Side-chain swaps in a minibinder against an alphaproteobacterial polymerase nucleotidyl transferase domain-containing protein

Target sequence: MDANTHPMDRDEVLNRLRRHQPALRALGVRHLSLFGSLARREARADSDVDVLLDIDPATPVSLLGIVRIQNDLSRLLGRPVDVAEAAAMKPEMRERVLREAVSAF

Starting minibinder, 94 residues: DEEEEEPSYKLFRKRFNPFLDELKDYASDEDIKEFKKEIEKIVKKYLESDDNKDLYSSLGSAIKKFIQKNGIDISEEDLEKLIKRMIKLVIRNQ

Co-folded model of the target and the binder:
């Protein structure tokens, strides 16, 4: 198959996120992880990238600030990014996500 | 005696209050107070009825009205993401 589509490479995504760490920390992101299909190496070419944000509680990041972080990540990775915060998840969902999460920083 | 807030609503206020502070650069305190009241009324209506049928359109209308009145530059795409973020923090089962 001469496919021009390839599964998204988890390690390449992690490397890009790590390079962007100073800018993300300046926006209030203390830690950042991948979860979902990309973290499990099951992502398709059209999959969204699921990102778990750990926001520094000392930084008053707003609703719009979270949207701006989401937009920056989408530009960085060249594809749609969904962001999540563990505090907004039900306990069972949170436990599952944390178990599969792969840390970028 | 104040009632204890649900954890998801506490996070909503933690993200919403700094958003209101940002709006001070673009709108009067009076307009921001009215906007805050409108959003809180919509959220309270949802919390009392657990009916989210109109939640997206109600929040969207309130935010759009405020943005247009004050000439705030936000794309349709970012507005949609903002509304969806608000909903995720308000719905107790998320």
């Amino acid at each position: 198959m001469d496919a021009n589509t390839h599964p998204m490479d988890r390690d390449e995504v992690l490397n890009r996120l790590r390079r962007h760490q100073p800018a993300l920390r300046a926006l209030g992101v203390r830690h950042l992880s991948l979860f979902g299909s990309l973290a499990r190496r099951e992502a398709r070419a059209d999959s969204d990238v699921d990102v778990l944000l750990d926001i520094d509680p000392a930084t008053p990041v707003s609703l719009l600030g979270i949207v701006r972080i989401q937009n920056d990540l989408s530009r960085l990775l060249g594809r749609p990014v969904d962001v999540a915060e563990a505090a907004a998840m039900k306990p069972e969902m949170r436990e599952r996500v944390l178990r599969e999460a792969v840390s970028a920083f | 005696d104040e009632e204890e807030e649900e954890p998801s609503y506490k996070l909503f206020r933690k993200r919403f209050n700094p958003f209101l502070d940002e709006l001070k650069d673009y709108a009067s305190d009076e307009d921001i107070k009215e906007f805050k009241k409108e959003i809180e009324k919509i959220v309270k209506k949802y919390l009392e009825s657990d009916d989210n049928k109109d939640l997206y359109s109600s929040l969207g209308s309130a935010i759009k009205k405020f943005i247009q009145k004050n000439g705030i530059d936000i794309s349709e795409e970012d507005l949609e993401k903002l509304i969806k973020r608000m909903i995720k923090l308000v719905i107790r089962n998320q």

The site on the target centred on a hydrophobic helical patch of Leu63, Leu64, Ile66 and Val67. Around it lay the Pro60–Ser62 loop, Asn71, a strand carrying Val83, and the stretch from Glu85 to Lys90. The binder met this surface mainly with helices 1 and 4.

All structures and binding effects were computed rather than measured. Each step altered the binder's best design so far, called the template, and was judged against it. Swaps were carried forward only where stated.

1. Tryptophan in place of Arg15, with leucine in place of Lys81, was predicted to weaken binding greatly. From helix 1, Arg15 had lain against target Ile55, Ser62, Leu63 and Ile66, hydrogen-bonded to the Val61 backbone and formed a salt bridge with Glu85. From helix 4, Lys81 had touched target Val67 and hydrogen-bonded to Asn71. The variant could not be placed reliably. Losing these polar links was a plausible cause, though the swaps were not separated.

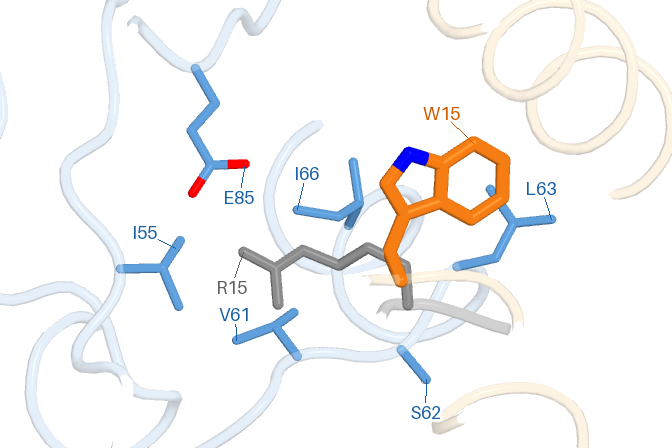
Tryptophan (new, orange) in place of Arg15 (old, gray), with target Ile55, Val61, Ser62, Leu63, Ile66 and Glu85 (blue). Dashes in these pictures mark polar contacts in a single prediction; only those that persist from model to model count as bonds in the text.

2. With leucine in place of Phe19, the variant was modelled to bind tighter than the template. In helix 1, the phenylalanine had rested on target Leu64, whereas leucine reached both Leu63 and Leu64. Binder Pro18 also gained contact with target Val61. The branched aliphatic side chain probably nested against the target's leucines better than a flat ring. This variant became the template.

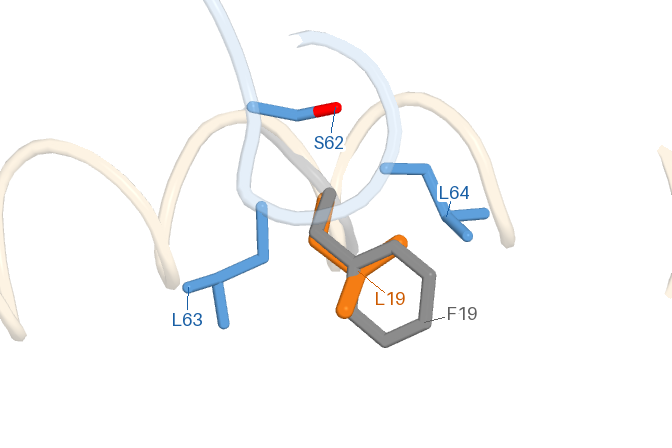
Leucine in place of Phe19, beside target Ser62, Leu63 and Leu64.

3. Taken together, threonine in place of Phe16 and isoleucine in place of Arg92 appeared to disfavor predicted binding strongly. Thr16, in helix 1, still met target Leu63, although threonine offers much less nonpolar surface. In the binder's terminal loop, Ile92 settled against target Met89 and Lys90, where arginine had only grazed Lys90. Binder Ser8 lost contact with target Ala88. This step alone could not apportion the loss.

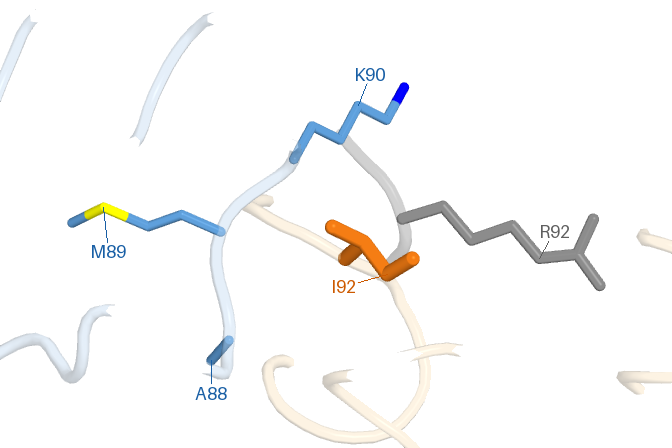
Isoleucine in place of Arg92, near target Ala88, Met89 and Lys90.

4. The variant with arginine in place of Ile74 and lysine in place of Arg92 was expected to bind less strongly. Before and after, these loop positions only brushed target Leu64 and Lys90, respectively. The contacts did not explain the decline.

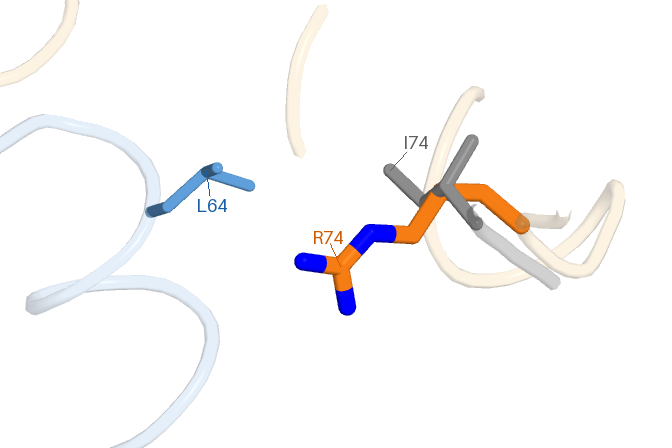
Arginine in place of Ile74, near target Leu64.

5. Valine in place of Leu19, with isoleucine in place of Gln94, sharply weakened computed binding. No dependable binding arrangement emerged. Valine, a carbon shorter than leucine and less suited to helices, may have fallen short of target Leu63 and Leu64. The binder's terminal Gln94 had scarcely met target Lys90 and Met93, but its swap could also have contributed.

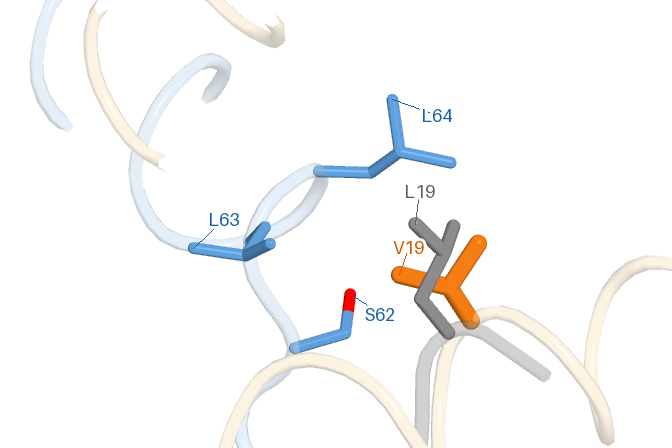
Valine in place of Leu19, beside target Ser62, Leu63 and Leu64.

6. With methionine in place of Lys14 and phenylalanine in place of Leu89, the variant was predicted to bind more weakly than the template. In helix 1, Lys14 had skimmed target Pro57 and Val61, and methionine skimmed only Val61. In helix 4, Phe89 pressed against target Leu63 and Ala88, which leucine had hardly reached. Binder Arg85 gained a hydrogen bond to target Gln70, but binder Ser8 lost target Ala88. The larger ring possibly disturbed neighbouring packing, though neither swap was tested alone.

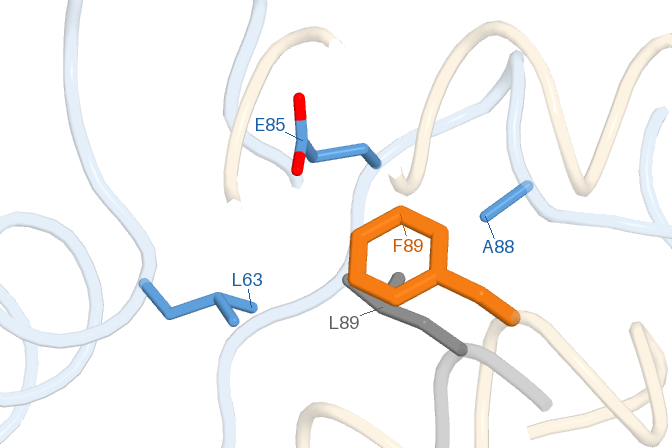
Phenylalanine in place of Leu89, with target Leu63, Glu85 and Ala88.

7. In combination, glutamine in place of Arg15 and arginine in place of Leu19 appeared to disfavor modelled binding severely. The variant's position on the target was uncertain. Neutral glutamine could not reproduce the salt bridge to target Glu85, and Arg19 put a charge where leucine had covered target Leu63 and Leu64. Either mismatch could have been responsible.

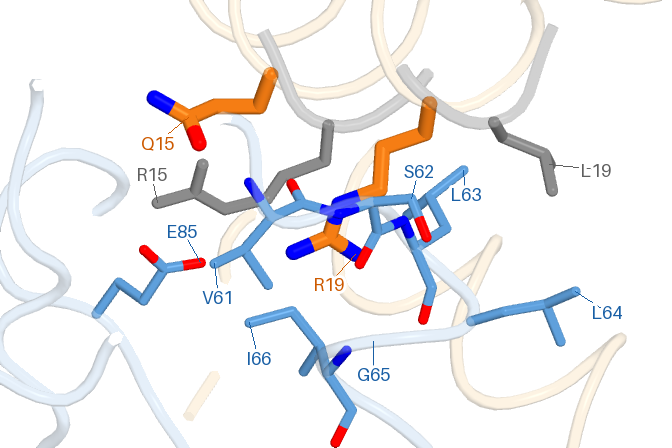
Glutamine in place of Arg15 and arginine in place of Leu19, overlaid on the earlier design's pose, with target Val61 to Ile66 and Glu85.

8. The variant with phenylalanine in place of Glu22 and arginine in place of Lys88 was expected to bind far less strongly. In helix 1, Phe22 gave up glutamate's hydrogen bond to target Ser62 and merely grazed Leu64. In helix 4, Arg88 kept the salt bridge to target Asp82 and added a hydrogen bond to the Val83 backbone, while binder Arg85 gained one to target Gln70. Trading a polar contact for a poorly packed ring was a possible cause, but was not isolated.

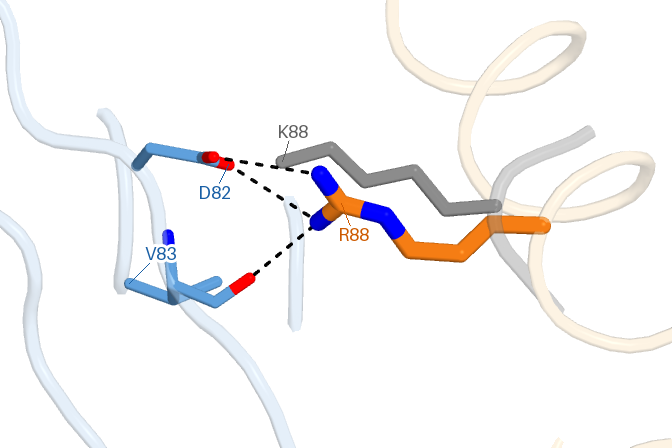
Arginine in place of Lys88, with target Asp82 and Val83.

9. Threonine in place of Phe16, this time alone, was predicted to weaken binding greatly. Threonine hardly reached target Leu63, on which the ring had rested, and binder Leu19 and Leu82 both lost their packing against target Leu64. The ring therefore seemed to support the surrounding hydrophobic cluster, and its removal could have accounted for step 3.

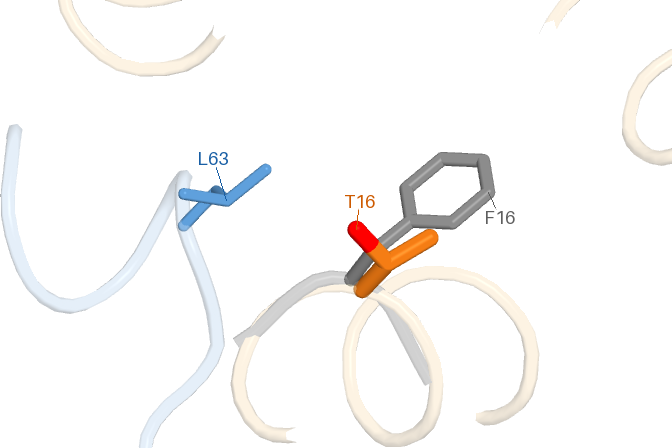
Threonine in place of Phe16, beside target Leu63.

10. With aspartate in place of Lys69, variant and template were computed to bind about equally. Neither side chain at this helix 3 position made lasting contact with the target, which probably explained why reversing the charge mattered so little.

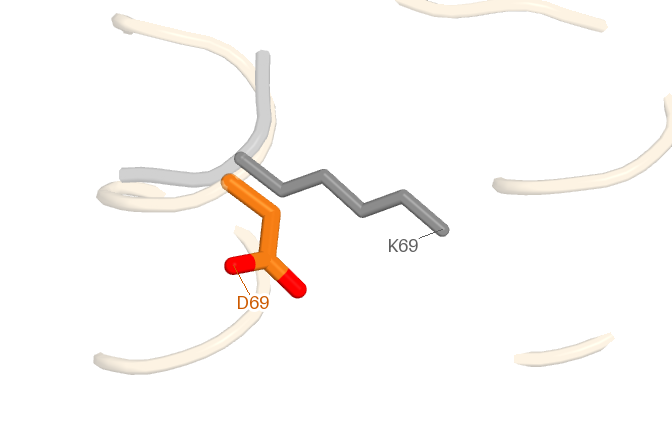
Aspartate in place of Lys69, with no target residue near enough to draw.

11. Taken on its own, valine in place of Ile74 appeared to disfavor predicted binding. The isoleucine had lightly touched target Leu64, and valine made no persistent contact. So faint a contact hardly explained the result, and the longer side chain may also have helped seat the binder loop leading into helix 4.

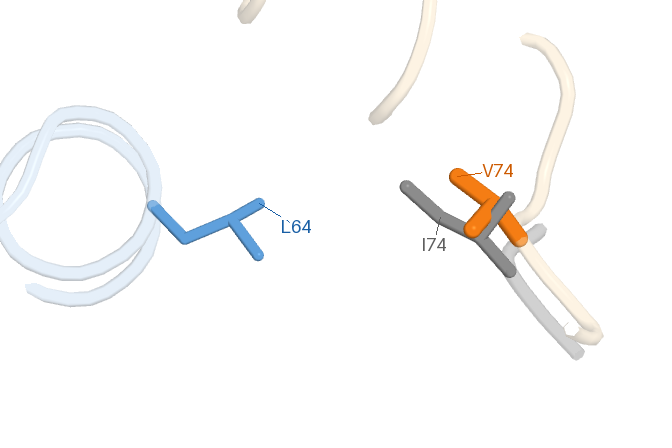
Valine in place of Ile74, near target Leu64.

12. The variant with alanine in place of Pro18 and isoleucine in place of Arg92 was expected to bind more strongly. Pro18 had contacted target Pro60, Val61 and Ser62, whereas alanine kept only Ser62. Ile92, like arginine, just brushed target Lys90, and binder Arg85 lost contact with target Leu63. The contacts thus did not explain the gain. Removing a proline, which cannot donate a backbone hydrogen bond, may have regularized helix 1, but neither swap could be credited alone. Both entered the template.

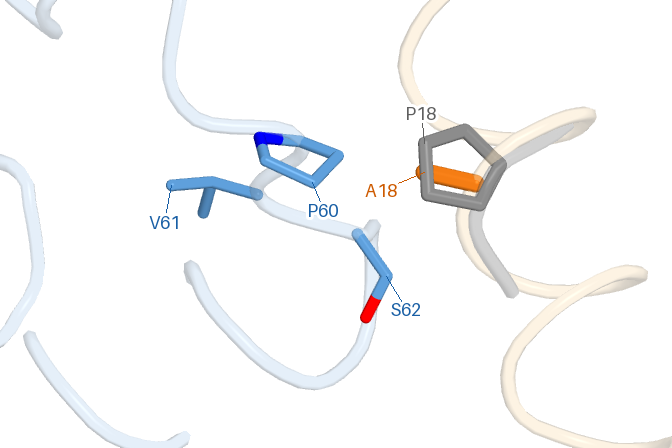
Alanine in place of Pro18, beside target Pro60, Val61 and Ser62.

13. Threonine in place of Arg85 had essentially no effect on predicted binding. This helix 4 position stayed against target Ile66 but lost its hydrogen bonds to Gln70 and the Val83 backbone. Those bonds apparently gave little net benefit, perhaps because water could satisfy the same groups.

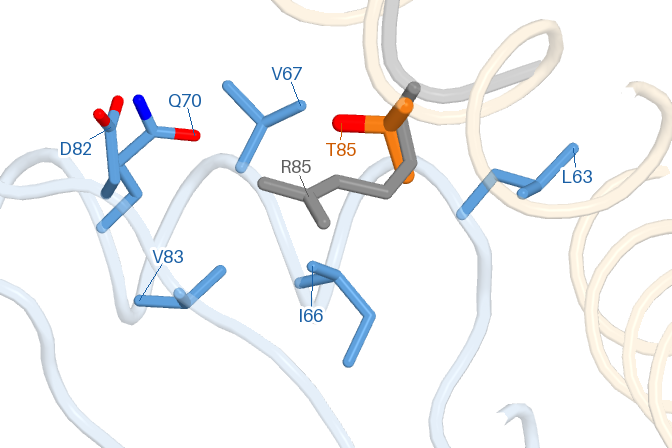
Threonine in place of Arg85, with target Leu63, Ile66, Val67, Gln70, Asp82 and Val83.

14. With threonine in place of Phe16 and isoleucine in place of Leu82, the variant was modelled to bind far more weakly than the template. Thr16 again scarcely reached target Leu63, while Ile82, in helix 4, kept leucine's contacts with target Leu63 and Leu64. Binder Arg85 regained target Leu63, but binder Arg15 lost target Ile55. Given step 9, the missing ring probably sufficed, leaving the effect of Ile82 unknown.

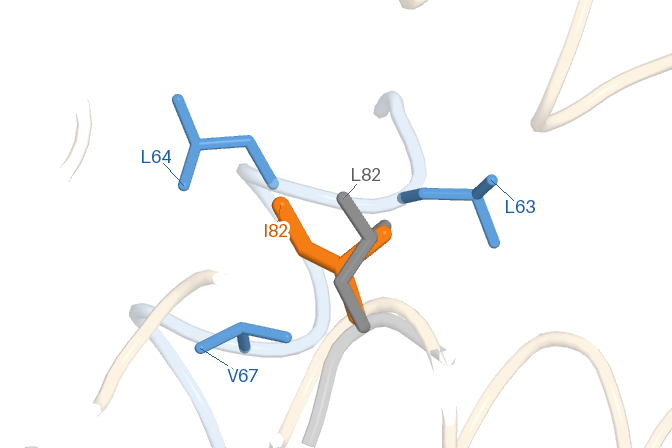
Isoleucine in place of Leu82, beside target Leu63, Leu64 and Val67.

15. Taken on its own, alanine in place of Lys84 appeared neutral for computed binding. Although helix 4 lined the interface, neither residue at this position engaged the target consistently, so shortening the side chain presumably removed nothing the target used.

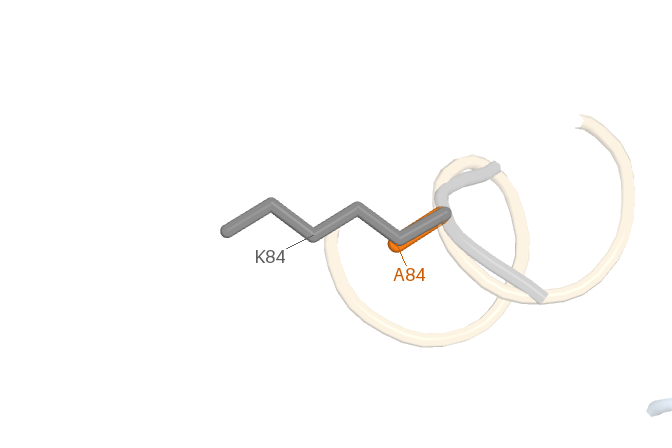
Alanine in place of Lys84, with no target residue near enough to draw.

16. The variant with phenylalanine in place of both Leu19 and Asp78 was expected to bind less strongly. Phe19 retained contact with target Leu63 and Leu64. In helix 4, Phe78 exchanged a hydrogen bond to target Asn71 for packing against Leu64 and Val67, and binder Glu22 lost its salt bridge to target Arg68. The result agreed with the preference for leucine in step 2, although the lost polar contacts may also have counted.

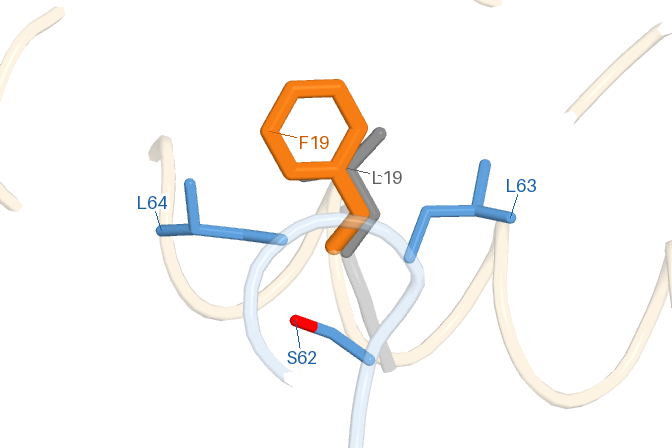
Phenylalanine in place of Leu19, beside target Ser62, Leu63 and Leu64.

17. Valine in place of Glu22, with alanine in place of Lys81, left predicted binding about unchanged. Val22 lost the hydrogen bond to target Ser62 and the salt bridge to Arg68, while Ala81 still touched target Val67 but no longer bonded to Asn71. Binder Phe12 gained contact with target Leu63 as binder Leu19 lost it, and binder Glu77 met target Asn71 and formed a salt bridge with Arg75. These gains may have offset the losses.

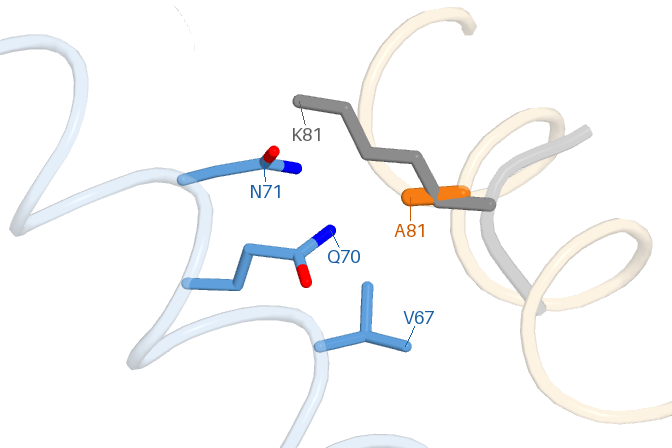
Alanine in place of Lys81, with target Val67, Gln70 and Asn71.

The best design came from step 12 and was predicted to bind far better than the start. It carried alanine in place of Pro18, leucine in place of Phe19 and isoleucine in place of Arg92.

Final sequence: DEEEEEPSYKLFRKRFNALLDELKDYASDEDIKEFKKEIEKIVKKYLESDDNKDLYSSLGSAIKKFIQKNGIDISEEDLEKLIKRMIKLVIINQ

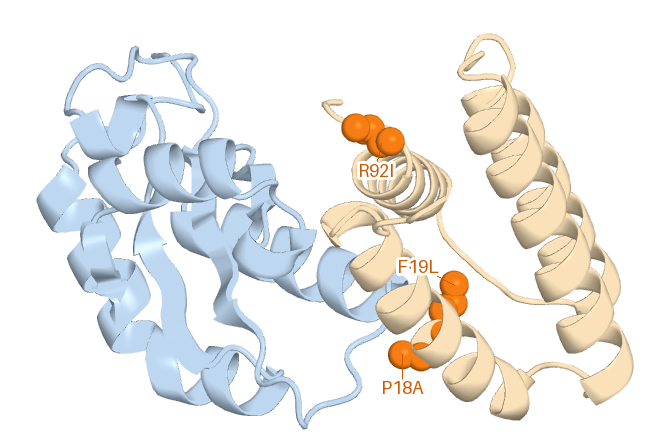
The final complex, with the target pale blue, the binder pale orange and side chains that differ from the start as orange spheres.

The predictions favored a closely fitted hydrophobic cover over target Leu63 and Leu64, formed by binder Phe16, Leu19, Leu82 and Met86. Single swaps supported a large ring over threonine at binder position 16, leucine over phenylalanine at 19, and isoleucine over valine at nearby 74. Alanine at 18 and isoleucine at 92 were favored as a pair.

Beside this core, binder position 15 appeared to need a long, positive side chain reaching target Glu85 and the Val61 backbone, although arginine was replaced only in double swaps. At the rim, binder Glu22 paired with target Ser62 and Arg68, binder Asp78 and Lys81 with target Asn71, and binder Lys88 with target Asp82. Some polar side chains seemed dispensable, since the binder tolerated swaps at 69, 84 and 85, and small residues at 22 and 81 together.

The clearest thing to avoid was threonine at binder position 16. Double swaps also cautioned against valine or arginine at 19 and new aromatic rings at 15, 22, 78 or 89. Added contacts alone did not ensure stronger predicted binding.